The starting design is a 90-residue minibinder aimed at a nitroreductase from an unclassified Mycobacterium.

Target sequence: MRPTLLKPYNKVIRPIAGRPHSPYALLEHVGRRTGRTYVTPVGAFPYEGGFVIGLSYGADVDWCRNLMASGRAALTWHGRTFSLERPEIIPMSPAVLQAVPSYFRLPARELKQFVWLHPPSA

Starting binder: MFSEEEDFFDVIFGALYLNAAGFDFPPEKILETYEIHKEALRKKGREKELKIVEELEKKYREWVEKGGKNLLKFLDEFEKKFEELKEKYR

Predicted structure:
């Protein structure tokens, strides 16, 4: 079974998520019903002071719903952990596509939406 | 925050991380990528970075020649080597 850039398999990419040069990050999100913390590997890329995460499975996935409910996230990307807030679903755009590394851009053109996680307010 | 010259090293590591995720980029395609970036660094006079890429390429070639096994372990060693090289050419 092989993952795609658009639909990674969690068990396959979890060992490499969050590493210094990995395109995959570890997203911490709080269950909207359970209150428990979950960690989900995602494709995440710096964007406008925060990060964008591709919605390969649409916005109805649990991690996205959890982010929208809590308004906060922690993301371990390239060996560093970031506190982020105000998740916002945004459409694909040339600016978002430019945030994606060159080797991801062709498959990333298939994505219609991203979650933008903002940096903390000053 | 992450707007600088990441493309050179992101591409070098990116294909290997994708292979760890289950993609099958063959060694010749990966080595082609090293050549493209080495030429770009030479053209820009980026000598320290060129040396780093050359040493990383050598490590990758040696791993391939030995059969290319245990990619996750190799990635740990590759990341460690990169940190050592950044210190060396600092």
């Amino acid at each position: 079974m092989r993952p795609t850039l658009l639909k990674p398999y969690n068990k396959v990419i979890r060992p490499i998520a969050g590493r210094p040069h990995s395109p995959y990050a570890l997203l911490e999100h709080v269950g909207r019903r359970t209150g428990r913390t979950y960690v989900t590997p995602v494709g995440a890329f710096p964007y406008e002071g925060g990060f964008v995460i591709g919605l390969s499975y649409g916005a109805d996935v649990d991690w996205c719903r959890n982010l929208m409910a809590s308004g906060r996230a922690a993301l371990t990307w390239h060996g560093r952990t970031f506190s982020l807030e105000r998740p916002e679903i945004i459409p694909m755009s040339p600016a978002v596509l430019q945030a994606v590394p060159s080797y991801f851009r062709l498959p990333a053109r298939e994505l219609k939406q991203f979650v933008w996680l903002h940096p903390p307010s000053a | 925050m992450f707007s600088e010259e990441e493309d050179f090293f992101d591409v070098i590591f990116g294909a290997l991380y994708l292979n760890a995720a289950g993609f099958d980029f063959p060694p010749e395609k990966i080595l082609e990528t090293y050549e493209i970036h080495k030429e770009a660094l030479r053209k820009k006079g980026r000598e320290k970075e060129l040396k780093i890429v050359e040493e990383l390429e050598k490590k990758y070639r040696e791993w391939v020649e030995k059969g290319g096994k245990n990619l996750l372990k190799f990635l740990d060693e590759f990341e460690k080597k990169f940190e050592e090289l950044k210190e060396k050419y600092r």

Every structure and outcome described here is computed, and none is measured.

The binder sits mainly on its first helix. Its Y17 lies against target I16, R19, H21, S22 and P23, while its L18 meets target L5, Y24, Y103 and F104. Binder F13 rests on target H21, binder A20 on target I16, and binder F23, in the following loop, on target T4 and L5. From the fourth helix, D76 forms a salt bridge with target R19, E79 hydrogen-bonds to target H21, and F82 leans on the same histidine.

All edits are to the binder. Each design is built on and compared with the template, the best design so far.

## Design 1: L18F

With L18F, predicted binding is weaker. The leucine nestles among target L5, Y24, Y103 and F104, whereas the phenylalanine version cannot be placed reliably on the target. An aromatic ring might seem suited to these neighbors, but its shape may not fit between them.

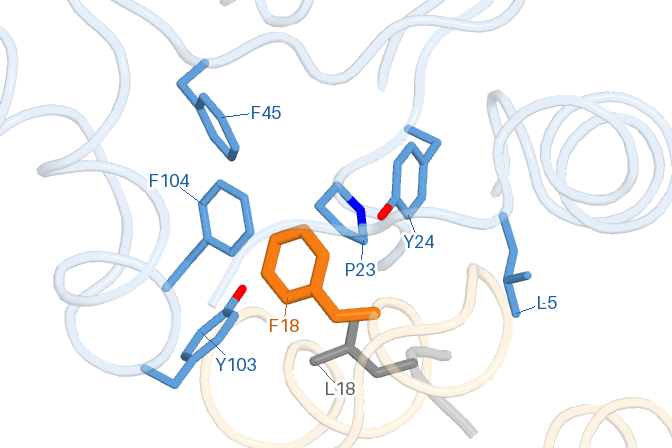
L18F near target L5, Y24, Y103 and F104, with the old side chain gray, the new one orange and target residues blue. The close-ups each come from a single predicted structure, whose polar contacts are dashed; the text counts only contacts that most of the models share.

## Design 2: D10W

D10W is a poorer predicted binder. The first-helix aspartate only grazes target H21, H78 and Y103, and tryptophan leaves the binding position uncertain. Light contact does not necessarily mean there is room for a large ring.

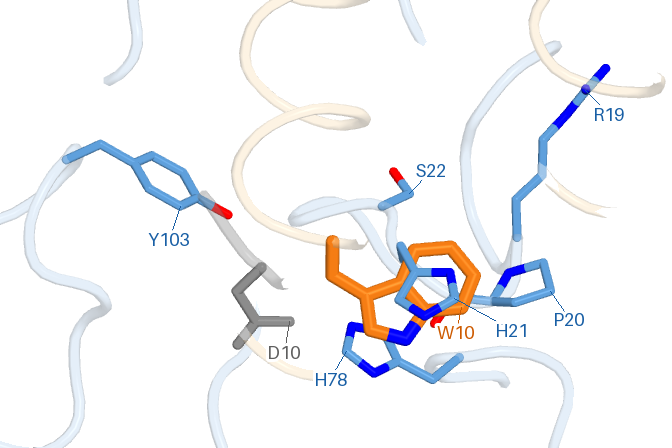
D10W laid onto the template's pose, near target H21, H78 and Y103.

## Design 3: Y17P

Y17P weakens predicted binding, and no dependable pose emerges. Proline removes the ring that spans target I16, R19, H21, S22 and P23. It also lacks the backbone NH that helical hydrogen bonding uses, so either loss could be responsible.

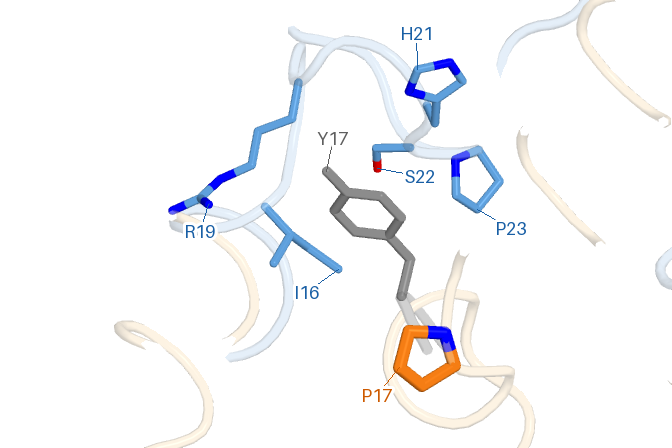
Y17P laid onto the template's pose, beside target I16, R19 and H21 to P23.

## Design 4: L18P

Predicted binding is weaker for L18P, whose placement is also unresolved. Proline probably cannot reach into the hydrophobic patch of target L5, Y24, Y103 and F104 as leucine does, and it may distort the helix.

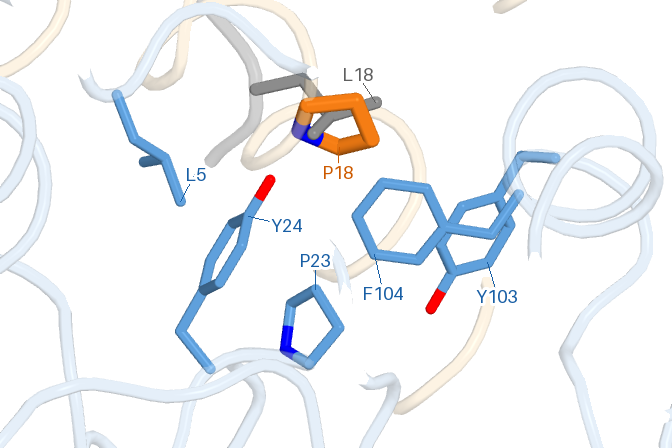
L18P with target L5, P23, Y24, Y103 and F104.

## Design 5: L75G

L75G makes a poorer predicted binder, with no well-defined pose. This leucine only brushes target R19, so lost contact explains little. Flexible glycine may instead loosen the fourth helix, right beside the salt-bridging binder D76.

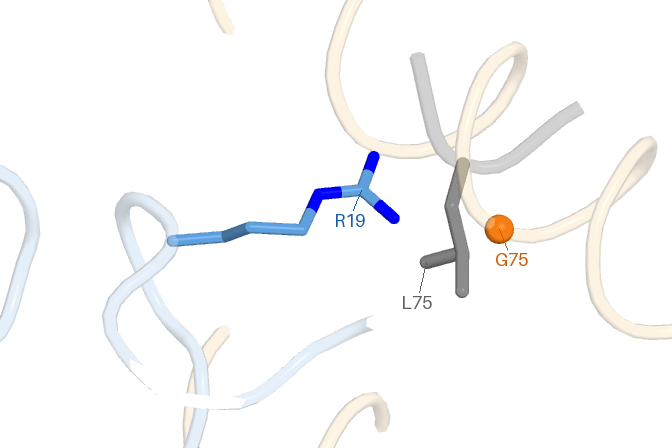
L75G beside target R19.

## Design 6: A15P

With A15P, predicted binding is stronger, and this design becomes the template. The alanine has no lasting contact with the target, while the proline packs against target Y103. Proline rings often sit well on aromatic side chains, which may outweigh the usual cost of placing one in a helix.

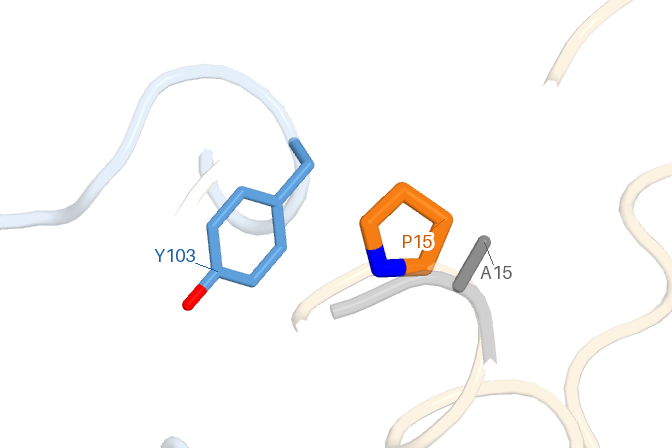
A15P beside target Y103.

## Design 7: A20V

A20V is a better predicted binder and is carried forward. Alanine and valine both contact target I16 from the first helix. The partner is unchanged, so the gain plausibly comes from valine's extra methyl groups fitting more snugly against the isoleucine.

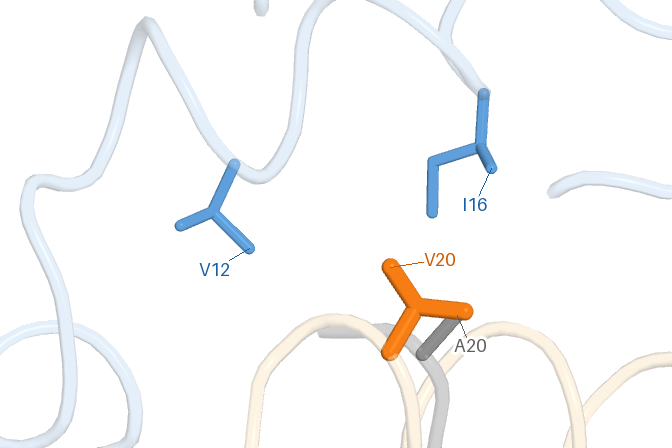
A20V near target V12 and I16.

## Design 8: F8P

F8P strengthens predicted binding and joins the template. Neither residue at this loop position holds a contact with the target, but the interface changes elsewhere. Binder E6 gains hydrogen bonds to target S102, including its backbone, and binder D10 gains one to target H21. Meanwhile, binder F2 leaves target P46 and F51, and binder E79 loses a hydrogen bond to target H21. Proline may act indirectly, by stiffening the approach to the first helix.

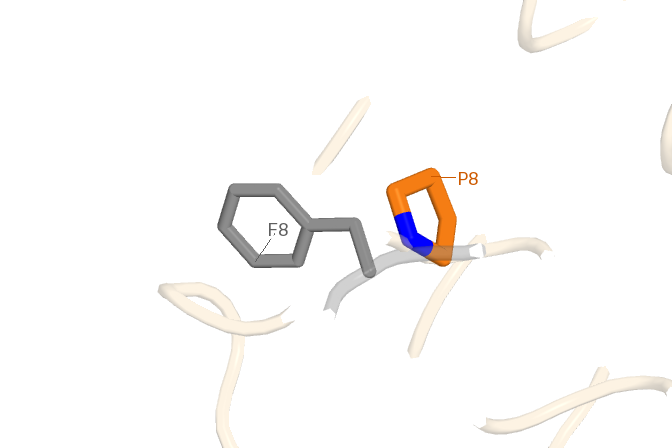
F8P, with no target residue close enough to be drawn.

## Design 9: F13N

Predicted binding is much weaker with F13N. The phenylalanine rests against target H21, which the smaller, polar asparagine scarcely reaches. The size of the drop suggests that covering this histidine with a broad ring matters a good deal.

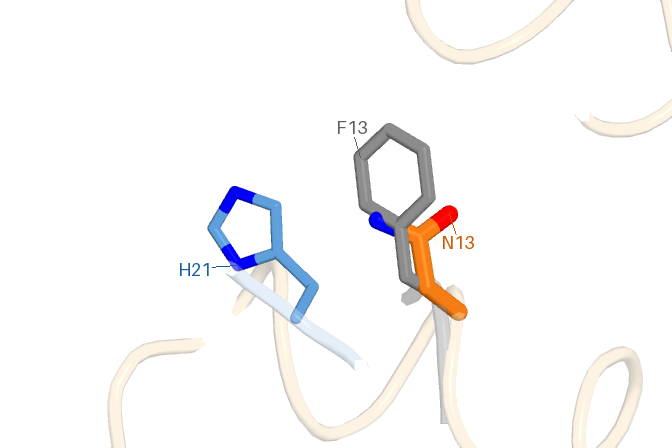
F13N beside target H21.

## Design 10: K59L

K59L leaves predicted binding about the same, and the template keeps its lysine. Neither side chain engages the target from this third-helix position, which fits the lack of effect.

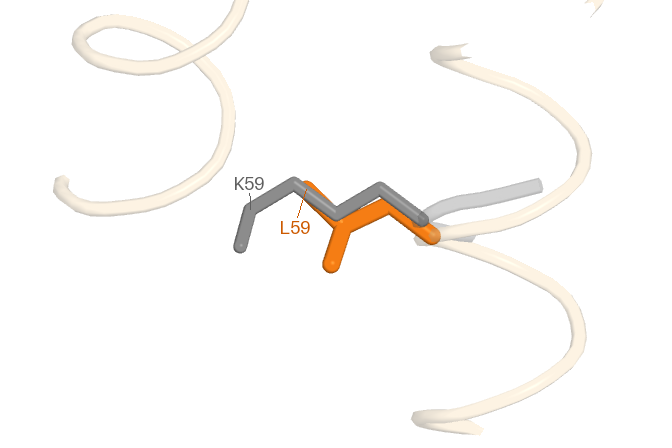
K59L, with no target residue near enough to show.

## Design 11: D10F

D10F is a much poorer predicted binder. In the current template, the aspartate hydrogen-bonds to target H21. Phenylalanine cannot supply that bond and, like tryptophan earlier, gives no trustworthy pose. A bulky ring seems ill suited to this spot.

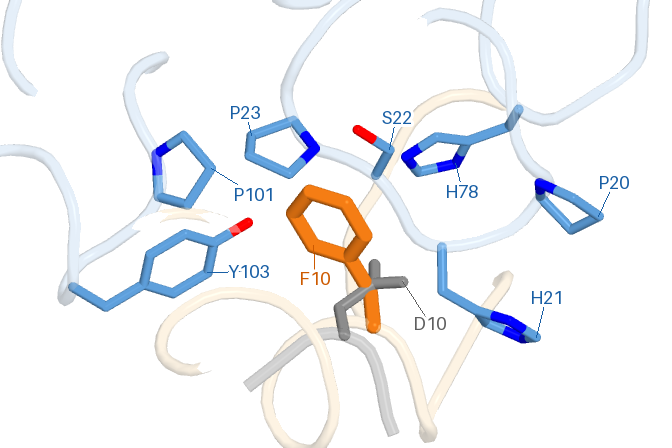
D10F among target P20 to P23, H78, P101 and Y103.

## Design 12: D10H + F82Q

Together, D10H + F82Q weaken predicted binding. The new histidine gives up the aspartate's hydrogen bond to target H21 and lies against target P101 and Y103. The glutamine hydrogen-bonds to target H21, which the phenylalanine only skims in the template.

The whole binder shifts: its first two residues find target G49, W77 and F82, but its E6 loses target S102 and its E79 leaves target R19. The new contacts apparently do not make up for the old, though neither edit can be blamed alone.

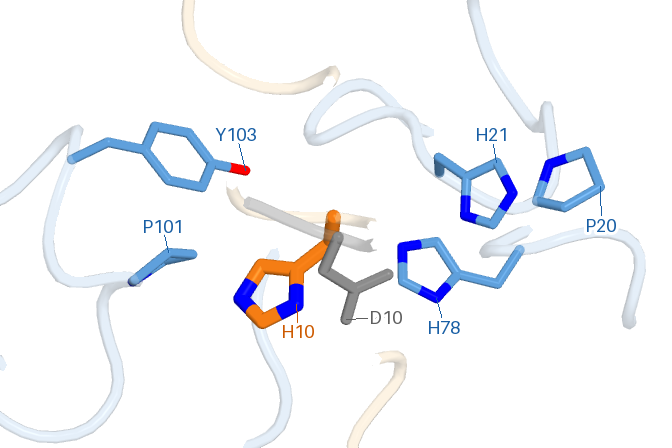
D10H with target P20, H21, H78, P101 and Y103.

## Design 13: G14L

G14L makes predicted binding much weaker. The first-helix glycine lightly touches target H21 and Y103, whereas leucine presses on target P23 and Y103. Binder P15 loses target Y103, binder L18 loses target Y24, and binder E6 loses a hydrogen bond to target S102. The added side chain probably acts as a wedge, holding its neighbors off the surface.

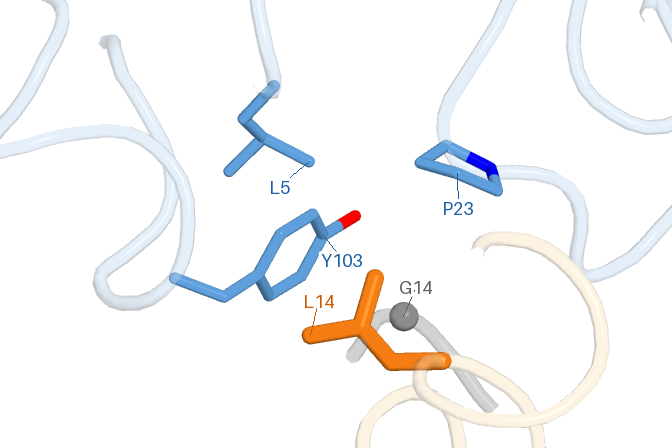
G14L near target L5, P23 and Y103.

## Design 14: F23Y + F82L

F23Y + F82L is a better predicted binder and becomes the template. By now the loop phenylalanine lies on target F104 and P107, and tyrosine keeps both partners. Leucine at binder position 82, like the phenylalanine it replaces, hardly meets target H21, and binder E79 stops packing against target R19. These contacts do not explain the gain, and the credit belongs to the pair.

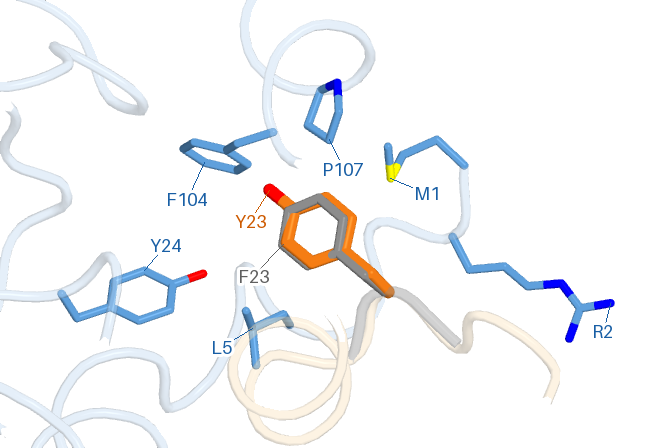
F23Y near target L5, Y24, F104 and P107.

## Design 15: P15D

With P15D, predicted binding is much weaker. Aspartate loses the proline's packing against target Y103 and finds no stable partner, although binder Y23 gains a hydrogen bond to the backbone of target L5. As with the earlier alanine, the result points to the value of a nonpolar ring against this tyrosine.

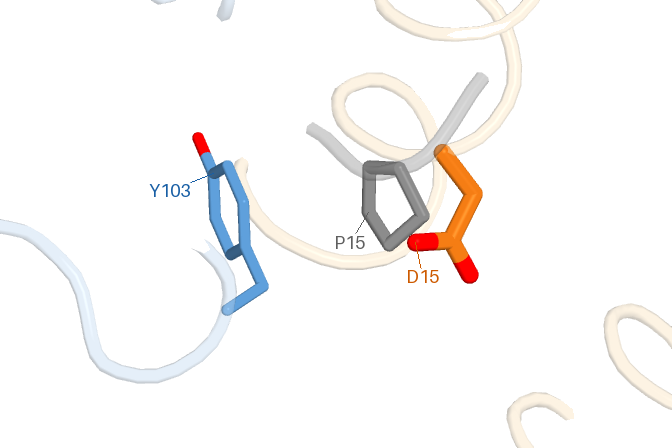
P15D beside target Y103.

## Design 16: D10E

D10E gives a poorer predicted binder. In this template, the aspartate makes only glancing contact with target P20, H21, H78 and Y103. Glutamate reaches farther, packing against target H78 and hydrogen-bonding to target Y103. Those additions do not account for the decline, but every replacement tried here is larger than aspartate, so size may be the constraint.

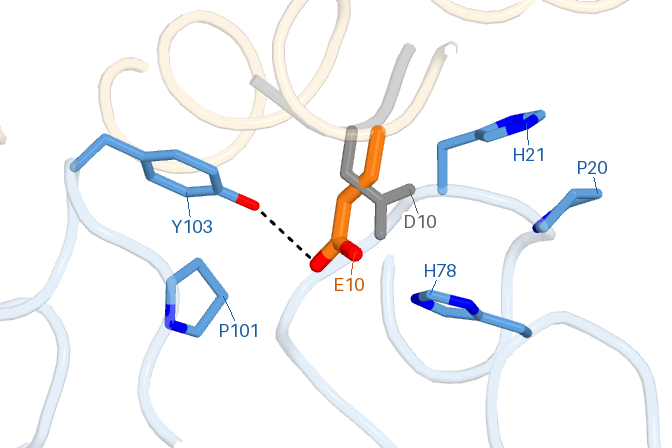
D10E with target P20, H21, H78, P101 and Y103.

## Design 17: L18I

Predicted binding is weaker after L18I. Isoleucine keeps target Y103 and F104 but misses the leucine's other partners, target P23 and Y24, and binder Y23 also loses target F104. Isoleucine has the same atoms as leucine but branches nearer the backbone, so this patch appears to select for shape as well as hydrophobicity.

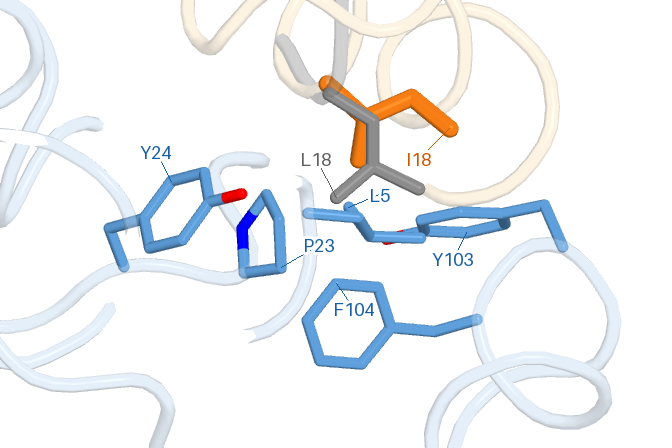
L18I with target L5, P23, Y24, Y103 and F104.

## Design 18: F9Q + G14Y

F9Q + G14Y is a much poorer predicted binder. The loop glutamine packs against target H21, which the phenylalanine only grazes. In place of the glycine's light touch, tyrosine spreads over target H21, S22, P23 and P101 and hydrogen-bonds to target H78. Binder T33 also reaches target Y103. Despite the added contacts, bulk at position 14 may again disturb how the helix sits, although the two edits cannot be separated.

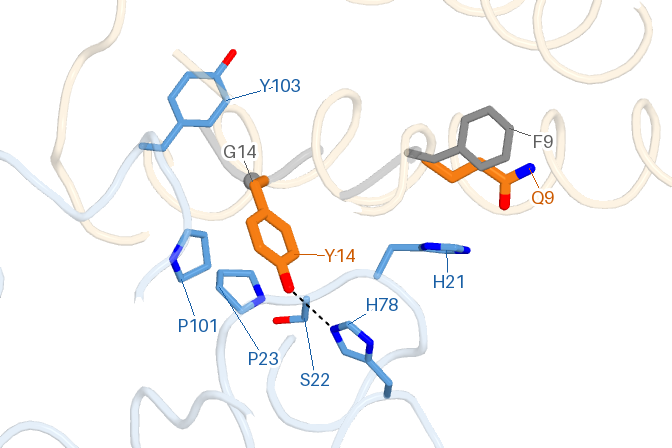
G14Y and F9Q near target H21, S22, P23, H78, P101 and Y103.

## Design 19: D24P + L82F

D24P + L82F weakens predicted binding. Binder loop position 24 stays clear of the target with either residue. The restored phenylalanine, like the leucine, only skims target H21, while binder E79 regains its packing against target R19. The contacts offer no clear cause, and either edit could be responsible.

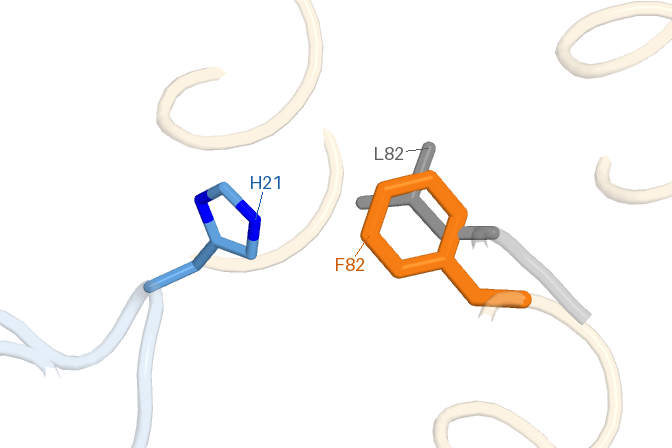
L82F beside target H21.

## The final design

The best design is design 14, which carries F8P + A15P + A20V + F23Y + F82L. It is a much better predicted binder than the start, and its interface is modelled with confidence.

Final binder: MFSEEEDPFDVIFGPLYLNVAGYDFPPEKILETYEIHKEALRKKGREKELKIVEELEKKYREWVEKGGKNLLKFLDEFEKKLEELKEKYR

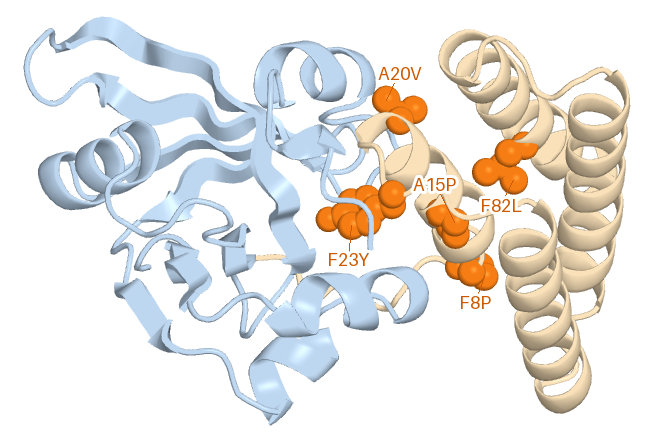
The whole final complex, with the target pale blue, the binder pale orange and side chains that differ from the start as orange spheres.

## What this target wants

The predictions favor a first helix that lies close to the target and presents well-fitted nonpolar and aromatic side chains. On the binder, that means an aromatic ring at 13 against target H21, tyrosine at 17 across target I16, R19 and H21 to P23, and leucine at 18 among target P23, Y24, Y103 and F104. Proline at 15 suits target Y103, and valine at 20 suits target I16.

Around this core, the final model places binder V11 on target Y103, binder A21 on target I13 and Y24, binder Y23 on target F104 and P107, and binder F2 on target F82. Binder E4 and D76 form salt bridges with target R80 and R19 respectively, and binder E79 hydrogen-bonds to target H21, though none of these acids is tested by an edit. Proline at binder position 8 is favored without direct contact, while Y23 and L82 are supported only as a pair.

The predictions argue against enlarging binder D10 or G14, putting a small polar residue at 13 or an acid at 15, reshaping L18, and placing proline at 17 or glycine at 75. Extra contacts alone do not ensure stronger predicted binding, especially when they displace those already in place.